# Substitutions in a minibinder against a DUF1893 protein

The target was the DUF1893 domain-containing protein from Xylanibacter rodentium.

Target sequence: MINRLTEILHGEQCSCVISNSGIIRTFRRRGIADLFITLKNEPKLLCGALVADKVVGKAAAALLILGGADHIYADIISTPALAMLREHGITVEFETETDHILNRTGTGWCPMEQLCHNEHQPETIKDKLEQFLRGRNGSCSISTTKT

Starting binder sequence: PLSEEEEEEIEFLFDIFEYAYDKYIEKGGGNTSELEEIFYEAMEEVEDEEIREQIRNIREFLIEMIKKANQ

In silico complex, binder last:
Amino acid sequence: MINRLTEILHGEQCSCVISNSGIIRTFRRRGIADLFITLKNEPKLLCGALVADKVVGKAAAALLILGGADHIYADIISTPALAMLREHGITVEFETETDHILNRTGTGWCPMEQLCHNEHQPETIKDKLEQFLRGRNGSCSISTTKT
Amino acid sequence: PLSEEEEEEIEFLFDIFEYAYDKYIEKGGGNTSELEEIFYEAMEEVEDEEIREQIRNIREFLIEMIKKANQ
């Protein structure tokens, strides 16, 4: 099954392929937006899932762990991401392992890899991503009026 | 659960963060004033004050991240 997902990953215009319970879903957004949204909106899609992804850094690994993914293939995976996934009992296959995920031009760190550089726990990384988006989260605080 | 509008906003915020950082690196780094132009342009395209606050928040995260990386 993971080999089939890898063929879809490479044969289609997608960055991530998730298989669970007989359903295969493809995702096209760059970075971690699709994983973050899936964890929020459809967490059961990730629970026990097989996932093929083009680039897996520490942030993606954290979201996959919290979603309960079972088996990951990555074209490119960073060393910290690989270690984190394996420490949580997730089967990982990959084409290339790198010290850290590079940005698009190869001139420096991927921004998400840099943002999560000093975080070591999946929950702490998820909390940081939520704080990163907080301006939206803080808007709903006022209960207030009766009119 | 996130609405479709919230999903689009999240994608937009991640995209701006990544774009601004990549431009900072392409310009050689070391000077955050070039980031201000990117964030001004992003806020000029947005009329919703709540989204502008989110853009300001990711700007603060980016600046803090750059400061720590330069230590």
């Amino acid at each position: 099954m993971i080999n089939r997902l890898t063929e879809i990953l490479h044969g289609e215009q997608c960055s991530c392929v998730i298989s669970n319970s007989g359903i295969i879903r493809t995702f096209r957004r760059r970075g971690i937006a699709d994983l973050f949204i899936t964890l929020k909106n459809e967490p059961k899609l990730l629970c026990g899932a097989l996932v093929a992804d083009k680039v897996v850094g520490k942030a993606a690994a954290a979201l996959l762990i919290l979603g309960g993914a079972d088996h990951i293939y990555a074209d490119i995976i960073s060393t910290p991401a690989l270690a984190m996934l394996r420490e949580h009992g997730i089967t990982v296959e990959f084409e290339t392992e790198t010290d850290h995920i590079l940005n698009r031009t190869g001139t420096g760190w991927c921004p998400m890899e840099q943002l999560c550089h000093n975080e070591h726990q999946p929950e702490t990384i998820k909390d940081k991503l939520e704080q990163f988006l907080r301006g939206r989260n803080g808007s709903c605080s006022i209960s207030t009026t009766k009119t | 659960p996130l609405s479709e509008e919230e999903e689009e906003e999240i994608e937009f915020l991640f995209d701006i963060f990544e774009y601004a950082y990549d431009k900072y690196i392409e310009k050689g780094g070391g000077n955050t004033s070039e980031l201000e132009e990117i964030f001004y342009e992003a806020m000029e395209e947005v009329e919703d004050e709540e989204i502008r606050e989110q853009i300001r928040n990711i700007r603060e995260f980016l600046i803090e991240m750059i400061k720590k990386a330069n230590q």

The structures and binding effects described here come from computation and were not observed in experiments.

## Step 1: F61M

The binder's Phe61, in helix 3, lay against the target's Gln131 and Phe132. With F61M, predicted affinity rose, and this variant became the best design so far.

Met61 kept both partners, and the binder's Phe14 gained contact with the target's Phe36. A flexible hydrophobic chain may have fitted this surface more easily than a rigid ring.

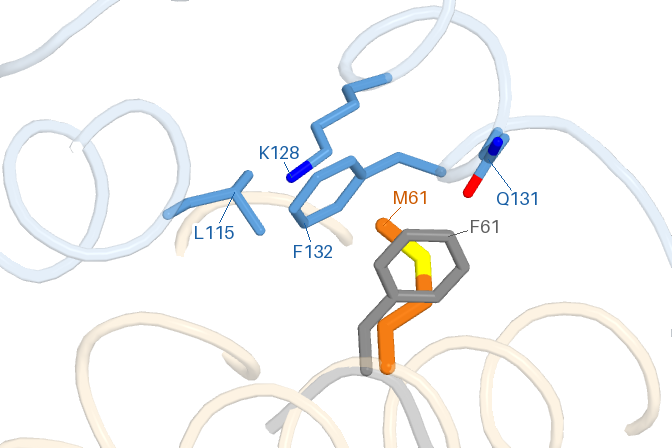
F61M is shown near the target's Gln131 and Phe132, with the old side chain in gray, the new one in orange and target residues in blue. The close-ups each come from a single predicted structure, whose polar contacts are dashed; the description keeps to bonds found in a majority of the models.

## Step 2: E50Y and M61A

Two helix 3 residues changed: Glu50, which touched the target's Ser141, and Met61, which rested on its Gln131 and Phe132. The pair underperformed badly in silico and was dropped.

Tyr50 met the target's Gly135 and Arg136, while Ala61 retained only Phe132. Shortening residue 61 plausibly removed useful packing, although the tyrosine could also have been responsible.

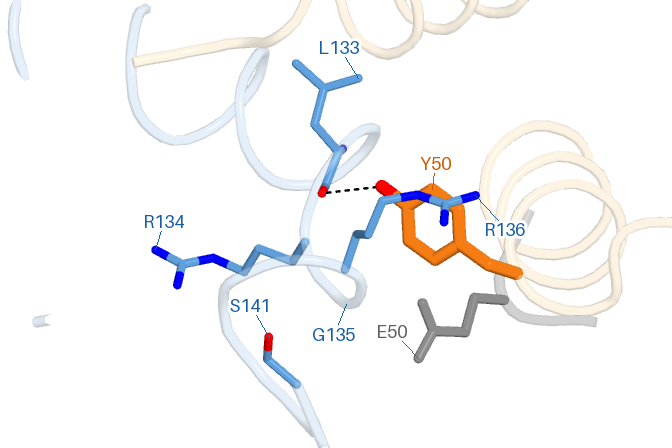
E50Y is shown with the target's Gly135, Arg136 and Ser141.

## Step 3: E53S

The binder's Glu53, in helix 3, only grazed the target's Gly135 and Arg136. E53S left predicted affinity about the same and was not kept.

Serine made similarly faint contacts, suggesting that this side chain contributed little at this stage.

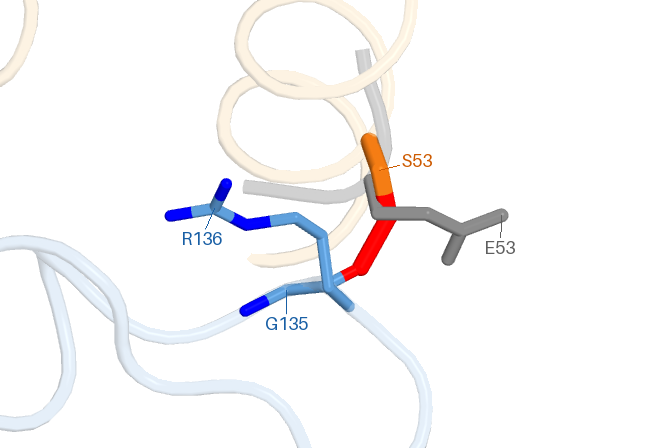
E53S is shown beside the target's Gly135 and Arg136.

## Step 4: E18Y and I58N

In helix 1, Glu18 formed a salt bridge with the target's Arg30 and touched its Pro111 and Met112. In helix 3, Ile58 lay on the target's Phe132. With both replaced, the modelled interface deteriorated sharply, and the variant was discarded.

The binder shifted position. Tyr18 contacted the target's Gly31, Pro111 and Met112 without the salt bridge, and Asn58 left Phe132, only brushing Arg136. Either the bulky ring or the polar amide in a hydrophobic spot could explain the loss.

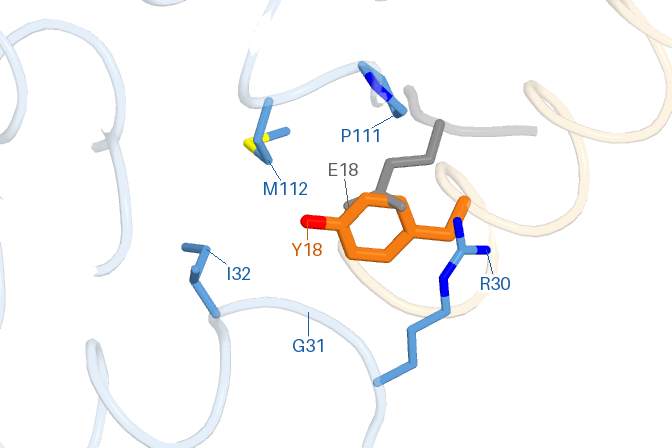
E18Y is shown among the target's Arg30, Gly31, Pro111 and Met112.

## Step 5: F17D

The binder's Phe17, in helix 1, sat against the target's Pro111, Met112, Leu115 and Phe132. The F17D variant was expected to be a much weaker binder and was rejected.

The binder could no longer be placed reliably on the target. Aspartate probably failed both by removing a large nonpolar surface and by bringing a charge into a hydrophobic patch.

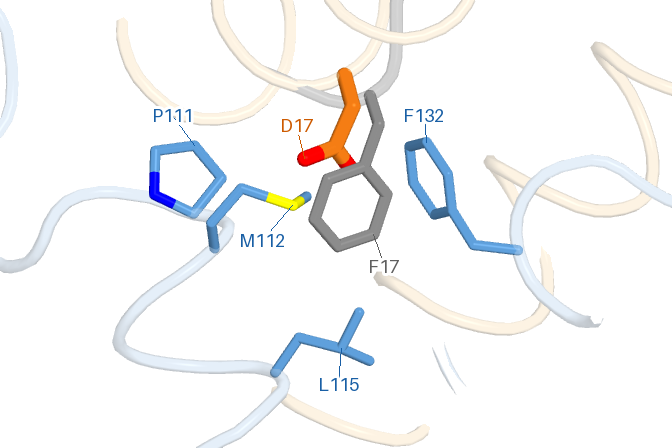
F17D is shown with the target's Pro111, Met112, Leu115 and Phe132.

## Step 6: E18W

The binder's Glu18, salt-bridged to the target's Arg30 and touching Pro111 and Met112, was next replaced alone, by tryptophan. The predicted effect was strongly negative, so glutamate stayed.

Trp18 touched the same residues but could form no salt bridge. The binder moved, and its Phe14 lost the target's Phe36 and Met112. As the binder also moved in step 4, a large ring here may have disturbed the neighboring packing.

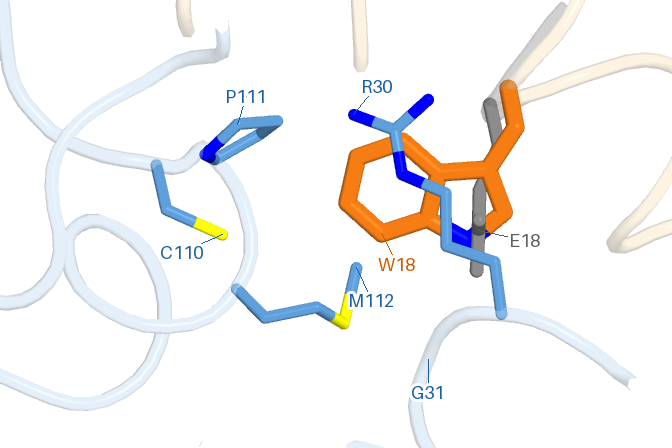
E18W is shown near the target's Arg30, Pro111 and Met112, with the old binder laid onto the new pose.

## Step 7: F17G

F17G removed the binder ring that lay on the target's Pro111, Met112, Leu115 and Phe132. Predicted affinity fell steeply, and the substitution was abandoned.

Gly17 retained only a faint contact with Phe132. Since no charge was introduced, lost packing seemed enough to do the damage, though glycine also tends to destabilize helices.

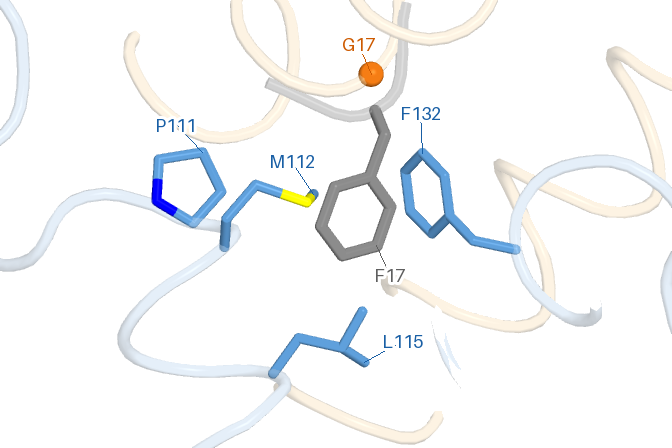
F17G is shown with the target's Pro111, Met112, Leu115 and Phe132.

## Step 8: Q54K

The binder's Gln54, in helix 3, lay against the target's Leu133 and hydrogen-bonded to that residue's backbone and to Ser141. Q54K outperformed the best design so far in silico and was carried forward with Met61.

Lys54 still rested on Leu133 but made neither hydrogen bond, and the binder's Arg56 now approached the like-charged Arg136 of the target. Lysine's long aliphatic stem may have suited the leucine, but the contacts did not explain the gain.

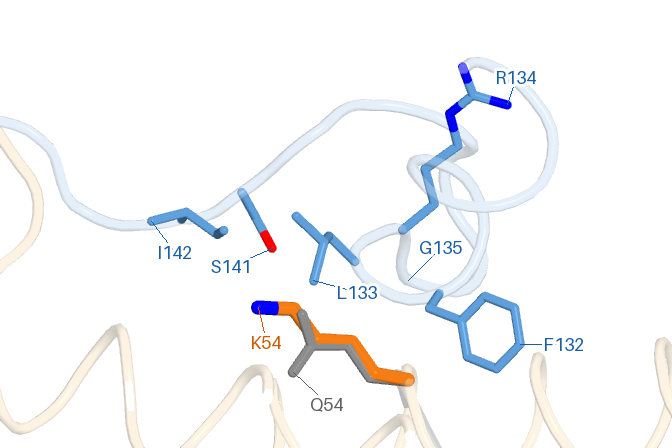
Q54K is shown with the target's Leu133 and Ser141.

## Step 9: L13T

The binder's Leu13, in helix 1, made only light contact with the target's Phe132 and Leu133. After L13T, the modelled interface deteriorated greatly, and leucine was retained.

Thr13 lay against both residues, but the binder shifted, its Phe14 lost the target's Phe36, and its Glu11 neared the target's acidic Asp34. Threonine, polar and less favorable in helices, may have unsettled the placement of helix 1.

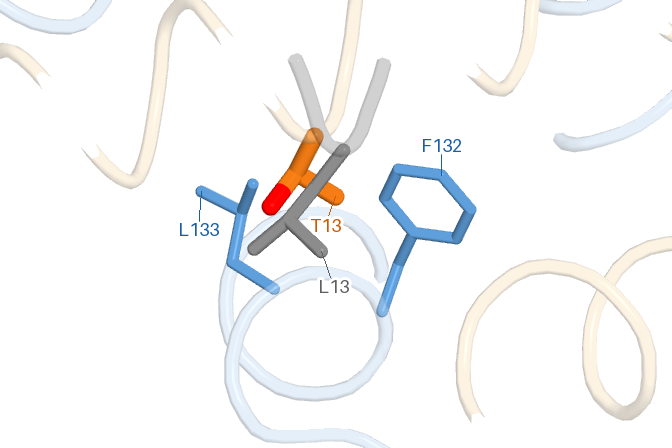
L13T is shown beside the target's Phe132 and Leu133.

## Step 10: E6A and F17L

Both substitutions lay in helix 1, where Glu6 touched the target's Ile142 and Phe17 covered its Pro111, Met112, Leu115 and Phe132. The variant was expected to be a far weaker binder and was set aside.

Ala6 made no lasting contact with the target, and Leu17 reached only Met112 and Phe132. Leucine was probably too small to span the patch, although its effect was not separated from that of E6A.

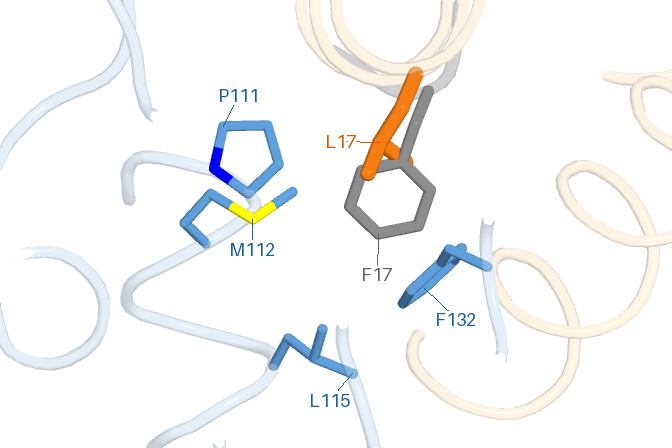
F17L is shown with the target's Pro111, Met112, Leu115 and Phe132.

## Step 11: E50Q

The binder's Glu50 now scarcely reached the target's Ser141. The predicted effect of E50Q was neutral, and it was not adopted.

Gln50 made the same marginal contact, so the charge at this peripheral position appeared unimportant.

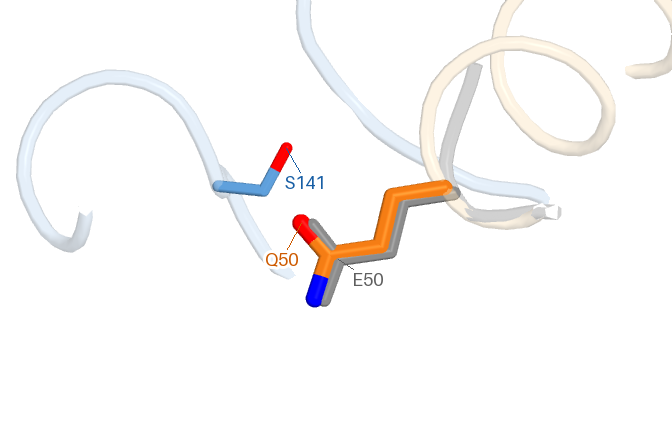
E50Q is shown near the target's Ser141.

## Step 12: A69S

Near the end of helix 3, the binder's Ala69 just brushed the target's Gln114. A69S performed about equally in silico, and alanine stayed.

Ser69 was just as loosely engaged, which suggested that an added hydroxyl made little difference at this edge.

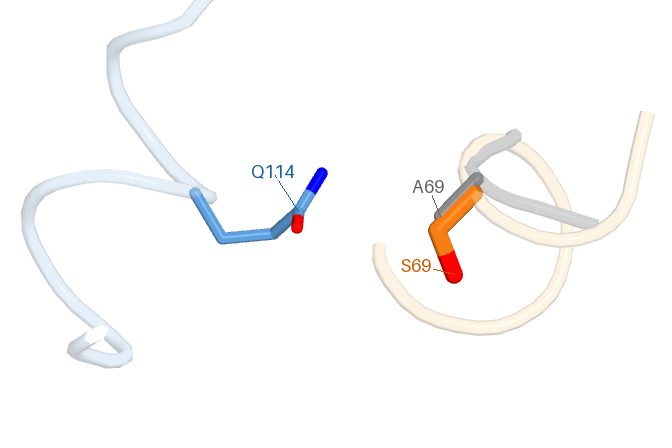
A69S is shown near the target's Gln114.

## Step 13: E18V and D22T

In helix 1 of the best design so far, Glu18 touched only the target's Pro111, while Asp22 skimmed its Asn103 and Pro111. Replacing both left the modelled interface about as good, and neither substitution was kept.

Val18 and Thr22 reproduced those contacts. Glutamate thus seemed dispensable at position 18, pointing to bulk as the likelier trouble with tyrosine and tryptophan.

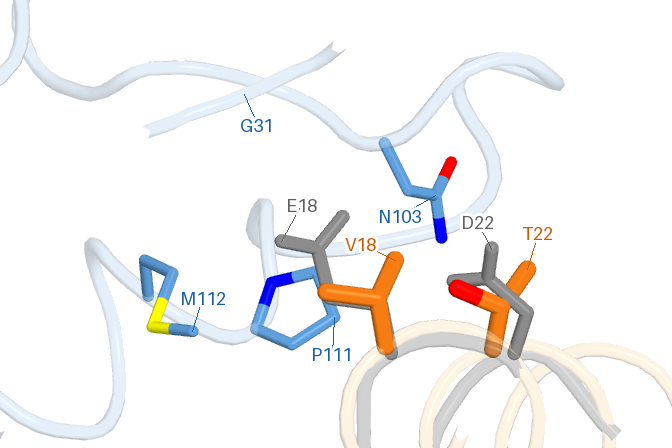
E18V and D22T are shown with the target's Asn103 and Pro111.

## Step 14: I10Y and E53Q

The binder's Ile10, in helix 1, contacted the target's Phe36, Ile37, Leu133 and Ile142, and its Glu53 now formed a salt bridge with the target's Arg136. With both substitutions, predicted affinity fell, and the pair was dropped.

Tyr10 gained the target's Ala33 and Phe132 but lost Ile37 and Ile142, while the binder's Phe14 lost Phe36. Gln53 touched the target's Gly135 instead of pairing with Arg136. Crowding by tyrosine or the missing salt bridge could have been the cause, though position 53 had earlier tolerated serine.

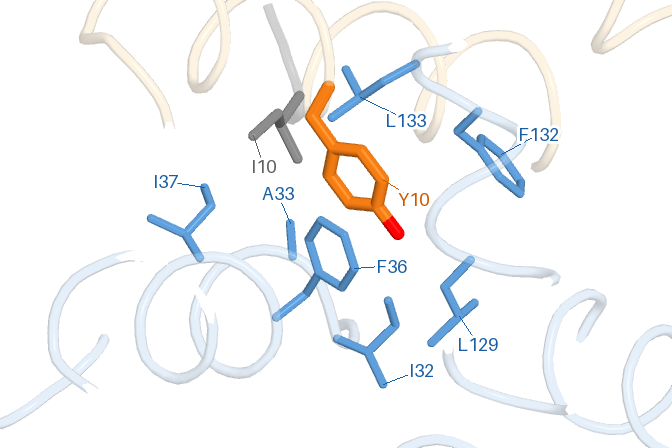
I10Y is shown among the target's Ala33, Phe36, Ile37, Phe132 and Leu133.

## Step 15: R56L and I58A

In helix 3, Arg56 lay close to the target's similarly charged Arg136, and Ile58 rested on its Phe132. The modelled interface improved with the two substitutions, which joined Met61 and Lys54 in the best design so far.

Leu56 lay against Arg136, Ala58 still met Phe132, and the binder's Ile10 now reached Phe132 too. Relief from charge repulsion and a closer fit around the ring were both plausible, but neither substitution was tested alone.

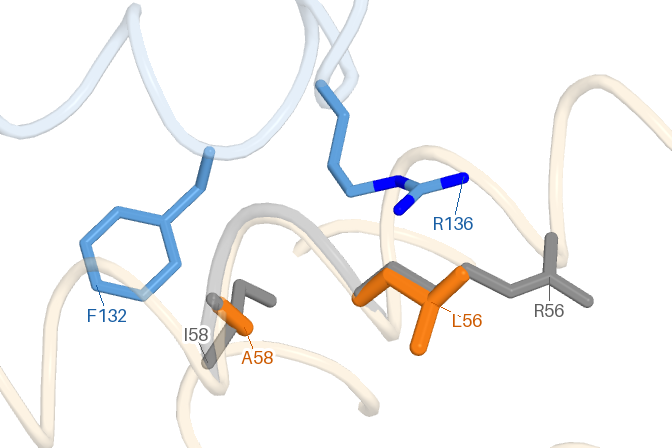
R56L and I58A are shown with the target's Phe132 and Arg136.

## Step 16: F17M

The binder's Phe17 now contacted the target's Pro111, Leu115 and Phe132. F17M underperformed by a wide margin in silico, so phenylalanine remained.

Met17 touched Pro111, Met112 and Phe132 but missed Leu115, and the binder's Ile10 and Leu13 lost Phe132. Hydrophobicity alone seemed insufficient here, and the site probably needed the breadth of an aromatic ring.

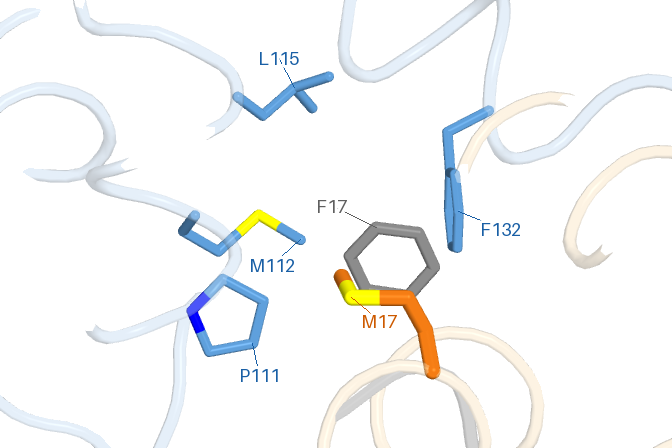
F17M is shown with the target's Pro111, Met112, Leu115 and Phe132.

## Step 17: F14M and K54R

In helix 1, Phe14 nestled among the target's Ile32, Ala33, Phe36, Met112, Leu129 and Phe132. In helix 3, Lys54 lay on the target's Leu133. The predicted effect of replacing both was strongly negative, and the variant was rejected.

Met14 touched only the target's Met112 and Leu133, and Arg54 moved to the target's Arg134. An underfilled pocket around position 14 was the likelier cause, though the arginine may have contributed.

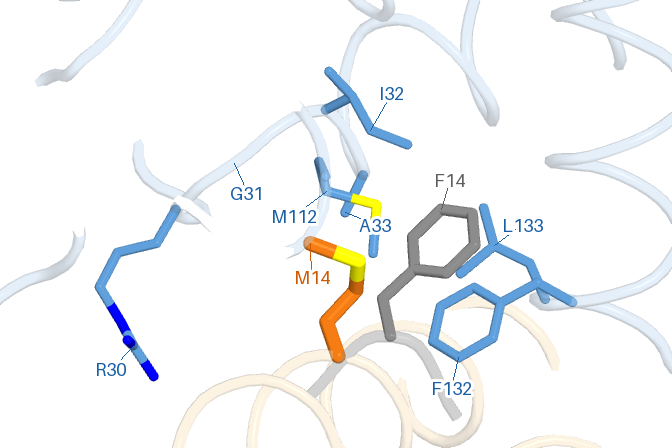
F14M is shown with the target's Ile32, Ala33, Met112, Phe132 and Leu133.

## What the predictions favored

The best design overall came from step 15 and carried Q54K, R56L, I58A and F61M. It had a confidently modelled interface and was expected to be a much stronger binder than the starting design.

Final binder sequence: PLSEEEEEEIEFLFDIFEYAYDKYIEKGGGNTSELEEIFYEAMEEVEDEEIREKILNAREMLIEMIKKANQ

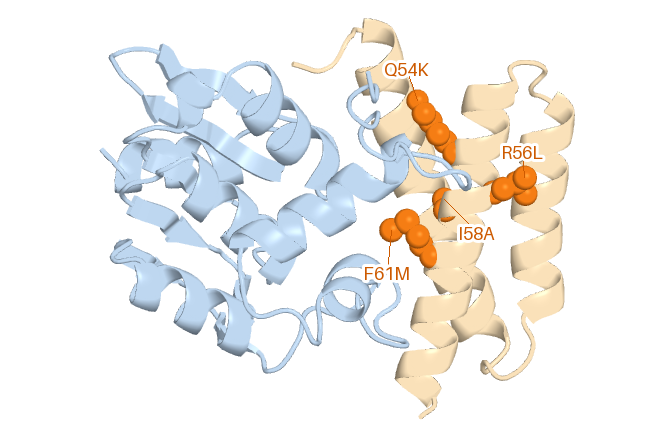
The final complex is shown with the target in pale blue, the binder in pale orange and the side chains that differ from the start as orange spheres.

The predictions favored a broad hydrophobic face centered on the target's Phe132. In the binder's helix 1, this meant phenylalanine at 17, spanning the target's Pro111, Leu115 and Phe132, and probably at 14, filling the pocket by Ile32, Phe36 and Met112. Aliphatic Ile10 and Leu13 completed that face.

In helix 3, the predictions favored flexible methionine at 61, lysine at 54 against the target's Leu133, and, as a pair, uncharged leucine at 56 beside the target's Arg136 and small alanine at 58. Binder positions 50 and 69 tolerated conservative changes. The substitutions to avoid, on this computed evidence, were nonaromatic residues at 17, threonine at 13 and large rings at 18, with more tentative cautions against tyrosine at 10, methionine at 14, asparagine at 58 and alanine at 61.